Substitutions in an antibody Fv against human Staufen homolog 2

The target was a double-stranded RNA-binding domain of human Staufen homolog 2: TPTVELNGLAMKRGEPAIYRPLDPKPFPNYRANYNFRGMYNQRYHCPVPKIFYVQLTVGNNEFFGEGKTRQAARHNAAMKALQALQN

The starting antibody Fv had these variable domains: VH: EVQLVESGGGLVQPGGSLRLSCAASGFIISLSSMNWVRQAPGKGLEWVGQIKSISDGSTTHYAESVKGRFTISRDDSKNSLYLQMNSLKTEDTAVYYCARGFNYDNEIKYWGQGTTVTVSS VL: DIVMTQTPLSLSVTPGQPASISCKSSQSLLDNDGDNLLNWVLQKPGQSPQRLIYEGSNRDSGVPDRFSGSGSGTDFTLKISRVEAEDVGVYYCMQSLGLYTFGQGTKLEIK

Folding the sequences together gives this model.
Amino acid sequence: TPTVELNGLAMKRGEPAIYRPLDPKPFPNYRANYNFRGMYNQRYHCPVPKIFYVQLTVGNNEFFGEGKTRQAARHNAAMKALQALQN
Amino acid sequence: EVQLVESGGGLVQPGGSLRLSCAASGFIISLSSMNWVRQAPGKGLEWVGQIKSISDGSTTHYAESVKGRFTISRDDSKNSLYLQMNSLKTEDTAVYYCARGFNYDNEIKYWGQGTTVTVSS
Amino acid sequence: DIVMTQTPLSLSVTPGQPASISCKSSQSLLDNDGDNLLNWVLQKPGQSPQRLIYEGSNRDSGVPDRFSGSGSGTDFTLKISRVEAEDVGVYYCMQSLGLYTFGQGTKLEIK
């Protein structure tokens, strides 16, 4: 899984991977990578799906993840970290 | 250790141009929002502009006082931030700081030592 | 632009005594989740700025607990319960709700 793979990379680099769960609170300058609410809100008045957010820190680099579950958000953040930190 | 080192300041005449650089180390600059903040002699801090992270589309934003004259850019291969200053005015005289924000809370936490720009005849 | 107004602009304090700095914004700094997007920044003499408080009341790591932030919406206060010599410098409030703007700064001096 992305989180297991990232743990291996983080150990190799000597940089701990730290996940911080976040409340769903977008800053005015923040843009979510996914917007499940837009399509489901417009024509059918459906409930907006709950989105979980996580902040992942690897050394001095920060990544933001989101998903339908906390684990999905962690996986999303880990994938971004792997893409950015693998040389 | 996160470090931000500004360079490129100097003396320039009104109407001139100058390019400031900020070398980042200890983190990948494209993964953060990066800001320029300036401080005129004996005055307070003034935000100048920012470039957003790659994940936020690398969009640029500027204070009204510099819009149209200043351009922020980033060179990811050199891990460096730039400020191109054109049509300089005496009011632009200041110490210019490079400052790192974070994507989530958009808070400015890490600051460089600054580089001095003097716009004078 | 969101205008930030600090009072006083200068403050002279006897060591060991409290200090209080006010910051008012031209519009509410509450975000959609009810968090106040206000920061307090200290610039010590000859140094670069450093963040003390974020989101109105949260101390950054390494900031002594004699510093506290309070307030909400448009009115914010930074308090130093017992001023020490190392606290001298210029204190700025900064909003991060709509890009960034700083207050004018408050110079803290020891009597």

The site spanned target strand residues R20, L22, D23, Y53, Q55 and N61 to F64, loop residues P24, K25 and N60, and helix residues K80 and Q83 to L85. Numbering runs sequentially along each chain, without an antibody scheme. All structures and binding outcomes here were computed, not measured. Each round was built on and compared with the best design so far, called the reference. The first reference, the starting Fv, could not be placed reliably on the target.

Round 1 combined heavy-chain N103G with light-chain L97F, and the variant was predicted to bind more tightly. A defined pose emerged, with the backbone of heavy-chain G103 hydrogen-bonded to target E62, while light-chain F97 made no lasting contact. Both substitutions entered the reference.

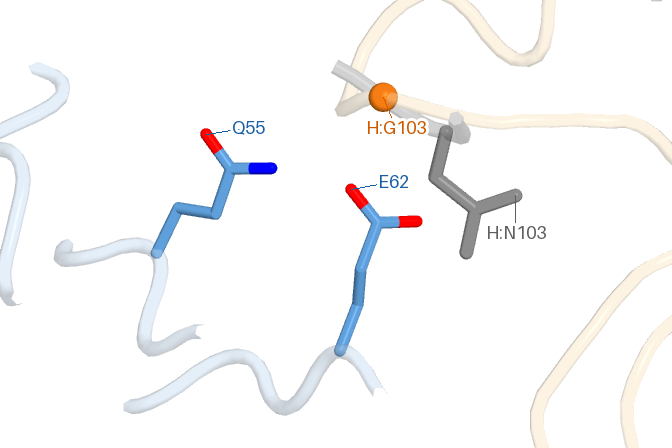
Heavy-chain N103G is shown with target Q55 and E62, with the old side chain gray, the new one orange and target residues blue. Here and below, any dashes link polar atoms that lie close in one sampled model; the description keeps to bonds found in a majority of the models.

In round 2, the Fv carrying light-chain G98D was expected to attach about as firmly as the reference. Where glycine had made no stable contact, aspartate formed a salt bridge with target R31. However, the pose shifted and heavy-chain D56 lost its own bridge to that arginine, suggesting an even trade. The substitution was not kept.

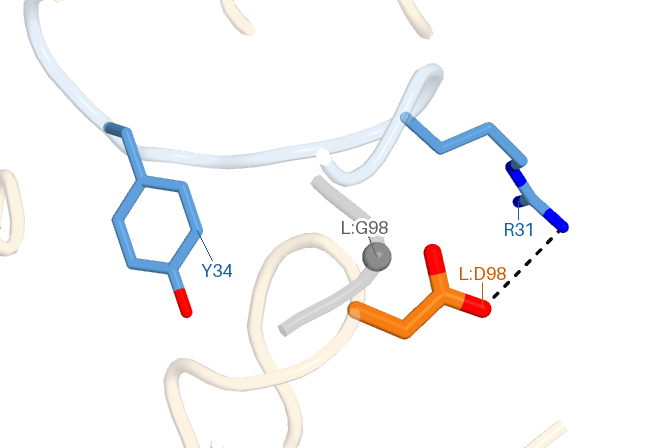
Light-chain G98D is shown with target R31 and Y34.

Round 3 tried the reversion light-chain F97L, and predicted engagement held steady. Leucine only grazed target A32 and N33 in a shifted pose. The reference kept its phenylalanine, but the tie pointed to heavy-chain N103G as the source of the gain in round 1.

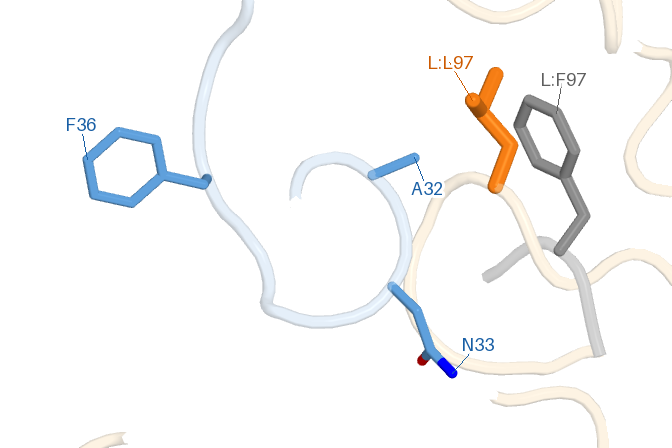
Light-chain F97L is shown with target A32, N33 and F36.

In round 4, heavy-chain G103S looked like a step backward in the model. Glycine had bonded to target E62, whereas the serine variant had no reliable pose and was dropped. Since asparagine had also fared poorly here, the loop may need glycine's small size or backbone freedom.

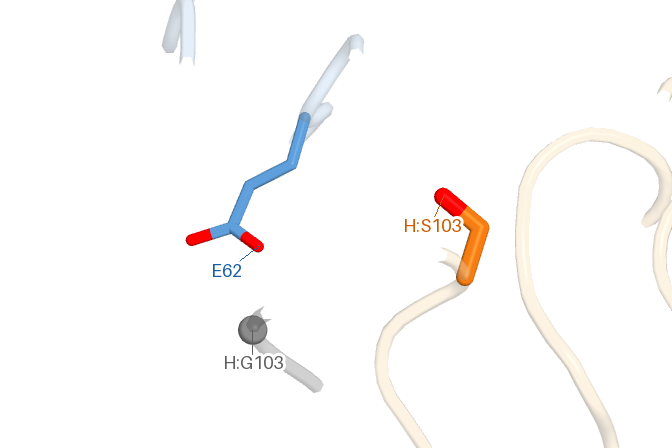
Heavy-chain G103S is shown with target E62, with the old binder overlaid on the new pose.

The heavy-chain S53Y variant of round 5 was predicted to bind less tightly and was set aside. Serine had only brushed target R31, and with tyrosine the pose became uncertain. The ring may have been too bulky, although the contacts did not establish this.

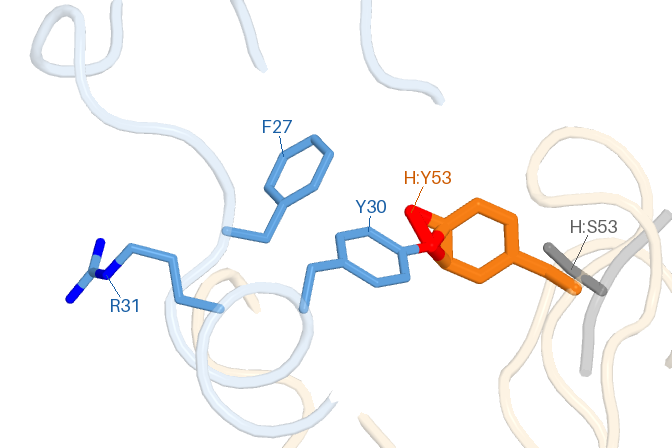
Heavy-chain S53Y is shown with target F27, Y30 and R31.

Carrying heavy-chain I28Q and light-chain G98M, the Fv of round 6 was expected to attach with roughly equal firmness. Glutamine kept the backbone hydrogen bond to target N61, but exchanged isoleucine's packing on target N61 and A84 for a hydrogen bond to the latter's backbone. Methionine lay against target R37 as the pose shifted. Gains and losses apparently balanced, and neither substitution was kept.

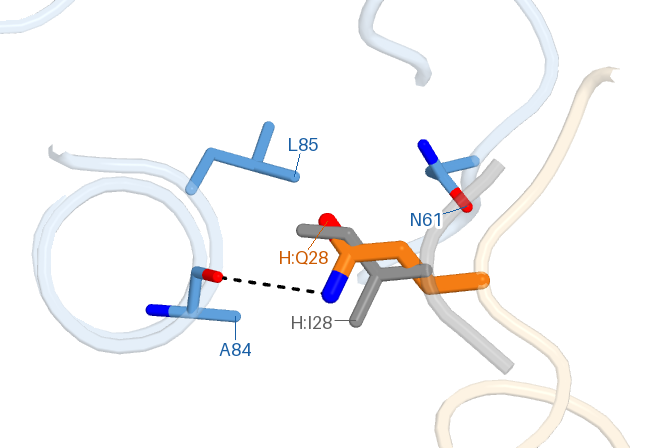
Heavy-chain I28Q is shown with target N61, A84 and L85.

Round 7 paired heavy-chain F102R with light-chain F97M, and predicted engagement faded. Heavy-chain F102 had rested against target E62, but arginine yielded no dependable pose despite its complementary charge. Losing the ring was a plausible cause, though the substitutions were not separated. Both were discarded.

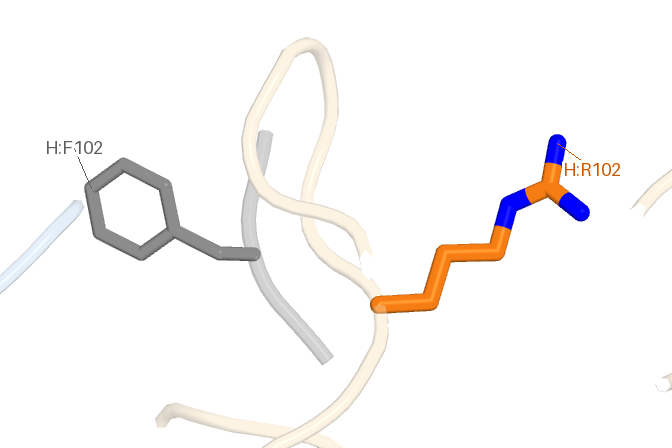
Heavy-chain F102R is shown with the old binder overlaid on the new pose and no target residue near enough to draw.

In round 8, light-chain D33F looked like a large improvement in predicted binding and became the reference. Aspartate had formed a salt bridge with target K25. Phenylalanine instead nestled among target L22, D23, P24, Y34, F36 and Y53. The pose shifted, giving heavy-chain G103 and Y104 backbone hydrogen bonds to target N35 and breaking the bridge between heavy-chain D56 and target R31. Covering this largely hydrophobic patch was probably worth more than the salt bridges, which must compete with water.

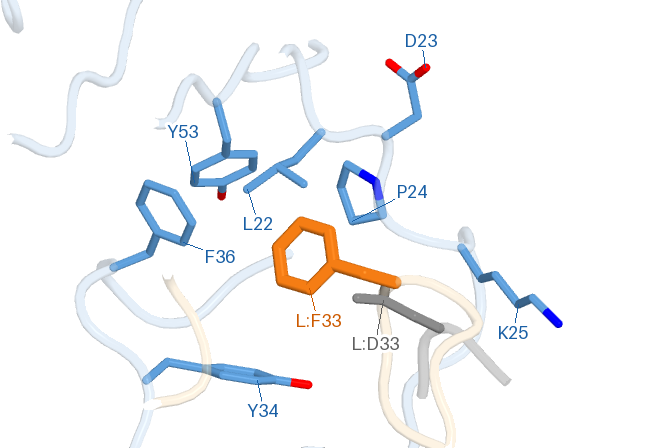
Light-chain D33F is shown with target L22, D23, P24, K25, Y34, F36 and Y53.

The round 9 variant, with heavy-chain D105M and N106Q, was predicted to bind less tightly and was not kept. Asparagine had hydrogen-bonded to target N33 and N35, whereas the longer glutamine only skimmed target N29 and E62 in a different pose. Methionine replaced an aspartate that had made little contact and reached target N29, apparently without compensating.

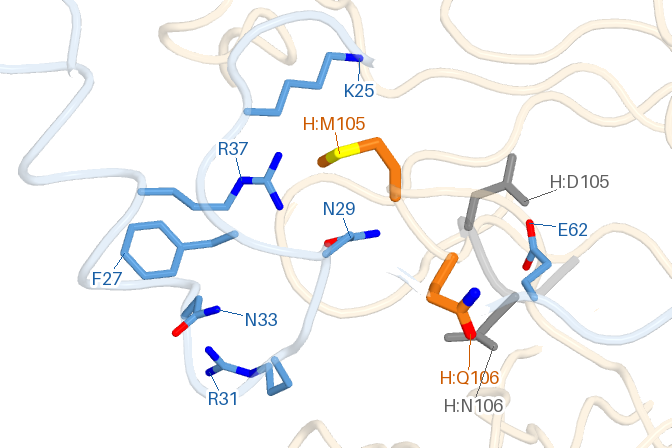
Heavy-chain D105M and N106Q are shown with target residues including N29, N33 and E62.

Carrying light-chain F33S in round 10, the Fv was expected to attach far less firmly. Serine gave up the ring's whole patch and contacted only target K25 in a shifted pose. This supported the value of a large nonpolar side chain here, and phenylalanine stayed.

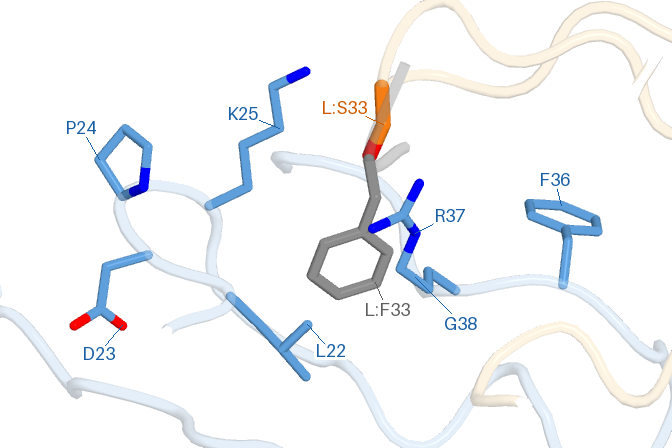
Light-chain F33S is shown with target residues including L22, D23, P24, K25 and F36.

Round 11 combined heavy-chain N106S with light-chain L37Y, and computed engagement fell sharply. No trustworthy pose remained. Serine may have been too short to reproduce asparagine's bonds to target N33 and N35, or tyrosine may have crowded a position where leucine had made no persistent contact. Neither was retained.

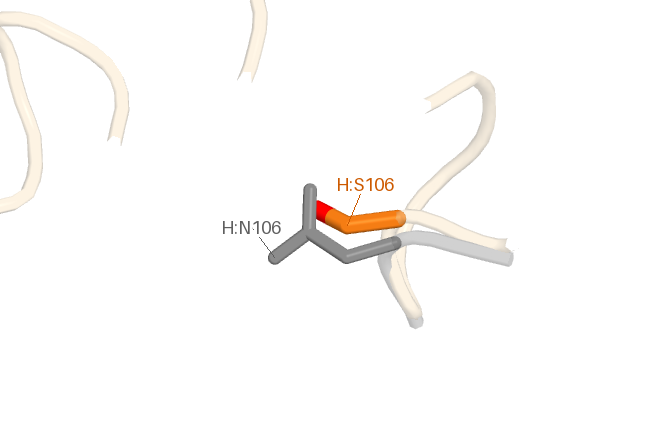
Heavy-chain N106S is shown with the old binder overlaid on the new pose and no target residue within drawing range.

In round 12, heavy-chain Y104W with light-chain F97L looked like a setback in the model and was dropped. Tryptophan still met target L22, F36 and F64, but lost target R20 and Y34, and its backbone pairing moved from target N35 to R37. Leucine lay along target R31 to Y34, whereas phenylalanine had touched target Y30. Heavy-chain G103 and N106 also lost hydrogen bonds, so the larger ring may have displaced the loop.

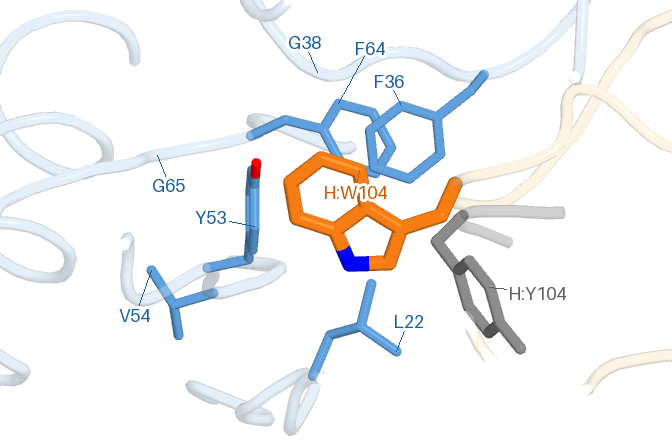
Heavy-chain Y104W is shown with target residues including L22, F36, Y53 and F64.

The round 13 variant, with heavy-chain G103N and light-chain F33E, was predicted to bind far less tightly and was discarded. It could not be positioned with confidence. It lacked both the glycine that had bonded to target N35 and E62 and the ring that had covered the patch around target L22, and both losses probably contributed.

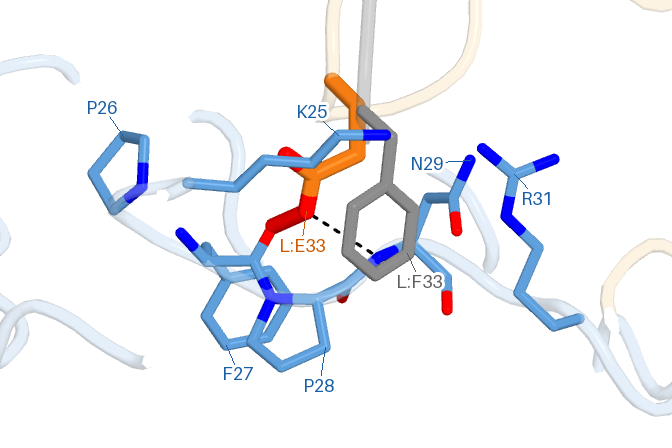
Light-chain F33E is shown with target K25 to N29 and R31, with the old binder overlaid on the new pose.

Carrying heavy-chain K52Q and N106L, the Fv of round 14 was expected to attach less firmly. Lysine's hydrogen bond to target N33 gave way to one from glutamine to the backbone of target Y34. Leucine leaned on target N35 and R37 but could not supply asparagine's side-chain bonds, and heavy-chain G103 and Y104 lost their bonds to target N35. The weakened polar network was a plausible cause, and the reference stood.

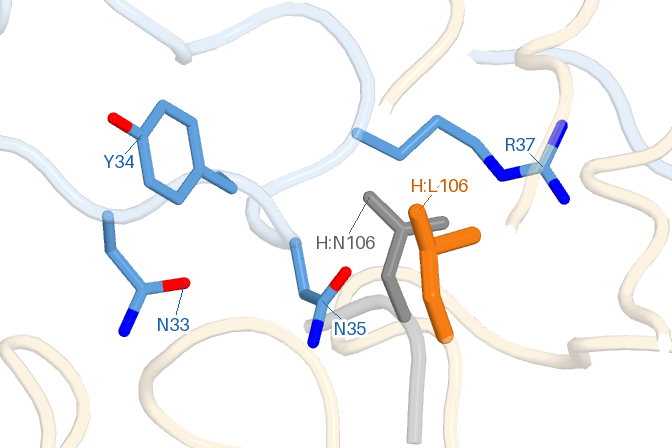
Heavy-chain N106L is shown with target N33, Y34, N35 and R37.

Round 15 introduced heavy-chain F102P, and predicted engagement dropped steeply. Proline met target N33 and Y34 instead of E62, and neighbouring heavy-chain G103 lost its bonds to target N35 and E62. Proline restricts the backbone and may have distorted the CDR-H3 loop. It was not kept.

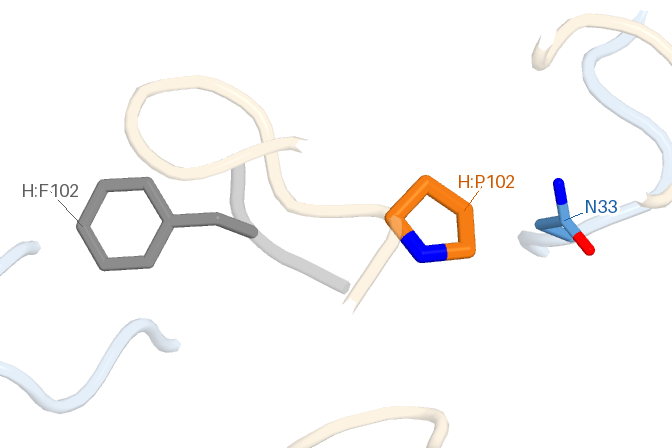
Heavy-chain F102P is shown with target N33, with the old binder overlaid on the new pose.

In round 16, heavy-chain L31V with S55F looked like an improvement in the model, and both entered the reference. Valine kept leucine's contact with target F63 but let go of target N61. Where serine had made no lasting contact, phenylalanine settled against target F63, K80 and Q83, between strand and helix. This packing may have outweighed the lost salt bridges from light-chain D35 and E55 to target R20, though neither substitution was tested alone.

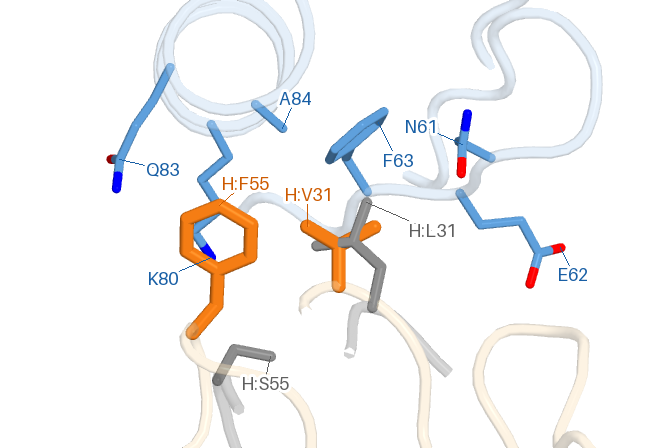
Heavy-chain L31V and S55F are shown with target N61, E62, F63, K80, Q83 and A84.

The round 17 variant, with heavy-chain I28M and I54T, was predicted to bind less tightly and was set aside. Methionine preserved isoleucine's contacts with target N61 and A84, and threonine lost only a glancing touch on target Q83. These contacts did not explain the decline.

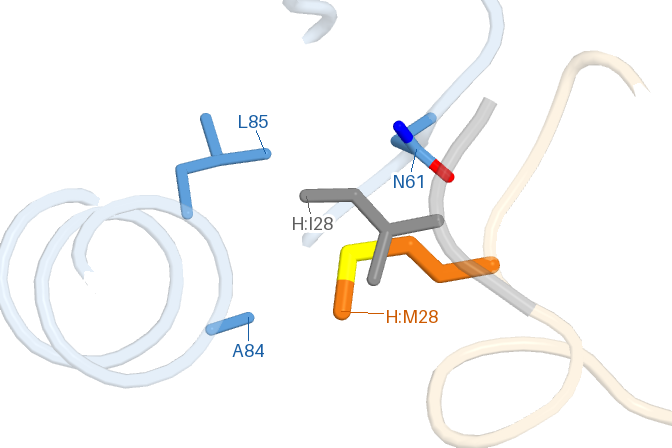
Heavy-chain I28M is shown with target N61, A84 and L85.

Carrying light-chain F33E alone in round 18, the Fv was expected to attach less firmly. Glutamate lost the ring's contacts with target L22 and Y53 and sat near target D23, where like charges probably repelled. Light-chain N32 also lost its backbone bond to target K25. Phenylalanine again stayed.

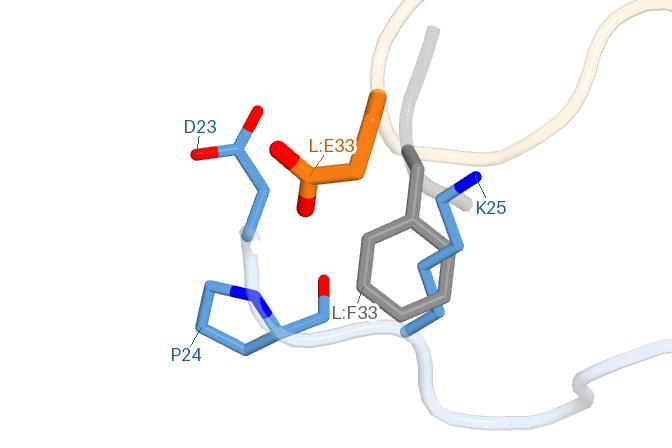
Light-chain F33E is shown with target D23, P24 and K25, with the old binder overlaid on the new pose.

Round 19 tried light-chain N32Y, and predicted engagement remained about level. Tyrosine kept the backbone bond to target K25 and, in a shifted pose, added packing against target P24, R31, A32, F36 and C46. Why this brought no gain was unclear, and the substitution was not adopted.

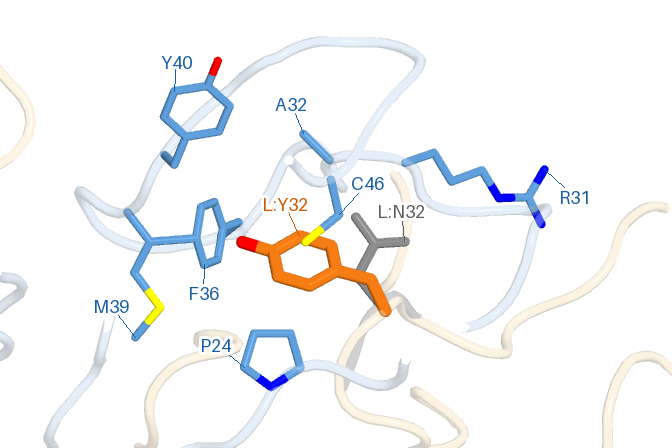
Light-chain N32Y is shown with target residues including P24, R31, A32, F36 and C46, with the old binder overlaid on the new pose.

The best design carried heavy-chain L31V, S55F and N103G with light-chain D33F and L97F: VH: EVQLVESGGGLVQPGGSLRLSCAASGFIISVSSMNWVRQAPGKGLEWVGQIKSIFDGSTTHYAESVKGRFTISRDDSKNSLYLQMNSLKTEDTAVYYCARGFGYDNEIKYWGQGTTVTVSS VL: DIVMTQTPLSLSVTPGQPASISCKSSQSLLDNFGDNLLNWVLQKPGQSPQRLIYEGSNRDSGVPDRFSGSGSGTDFTLKISRVEAEDVGVYYCMQSFGLYTFGQGTKLEIK

It was predicted to bind far better than the starting Fv, with moderate confidence in the modelled interface.

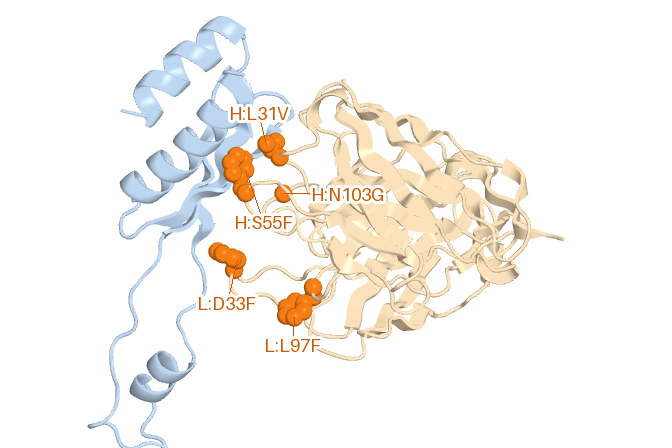
The whole final complex is shown with the target pale blue, the binder pale orange and the side chains that differ from the start as orange spheres.

The predictions favored aromatic packing on either side of a set of backbone hydrogen bonds. On one side, light-chain F33 covered target L22, D23, P24 and Y53, and heavy-chain Y104 met target L22 and F64. On the other, heavy-chain V31 and F55, favored as a pair, met target F63, with the ring reaching the helix. Between them, heavy-chain F102 and G103 held target E62, while heavy-chain G26, I28 and R100 hydrogen-bonded to target N60 or N61. Heavy-chain N106 also seemed worth keeping, although it was only changed alongside other positions and was not among the final contacts.

The predictions disfavored small polar or acidic residues at light-chain 33, replacing glycine at heavy-chain 103, proline at heavy-chain 102 and tyrosine at heavy-chain 53. Extra contacts with the target stretch from R31 to R37 did not by themselves signal tighter predicted binding.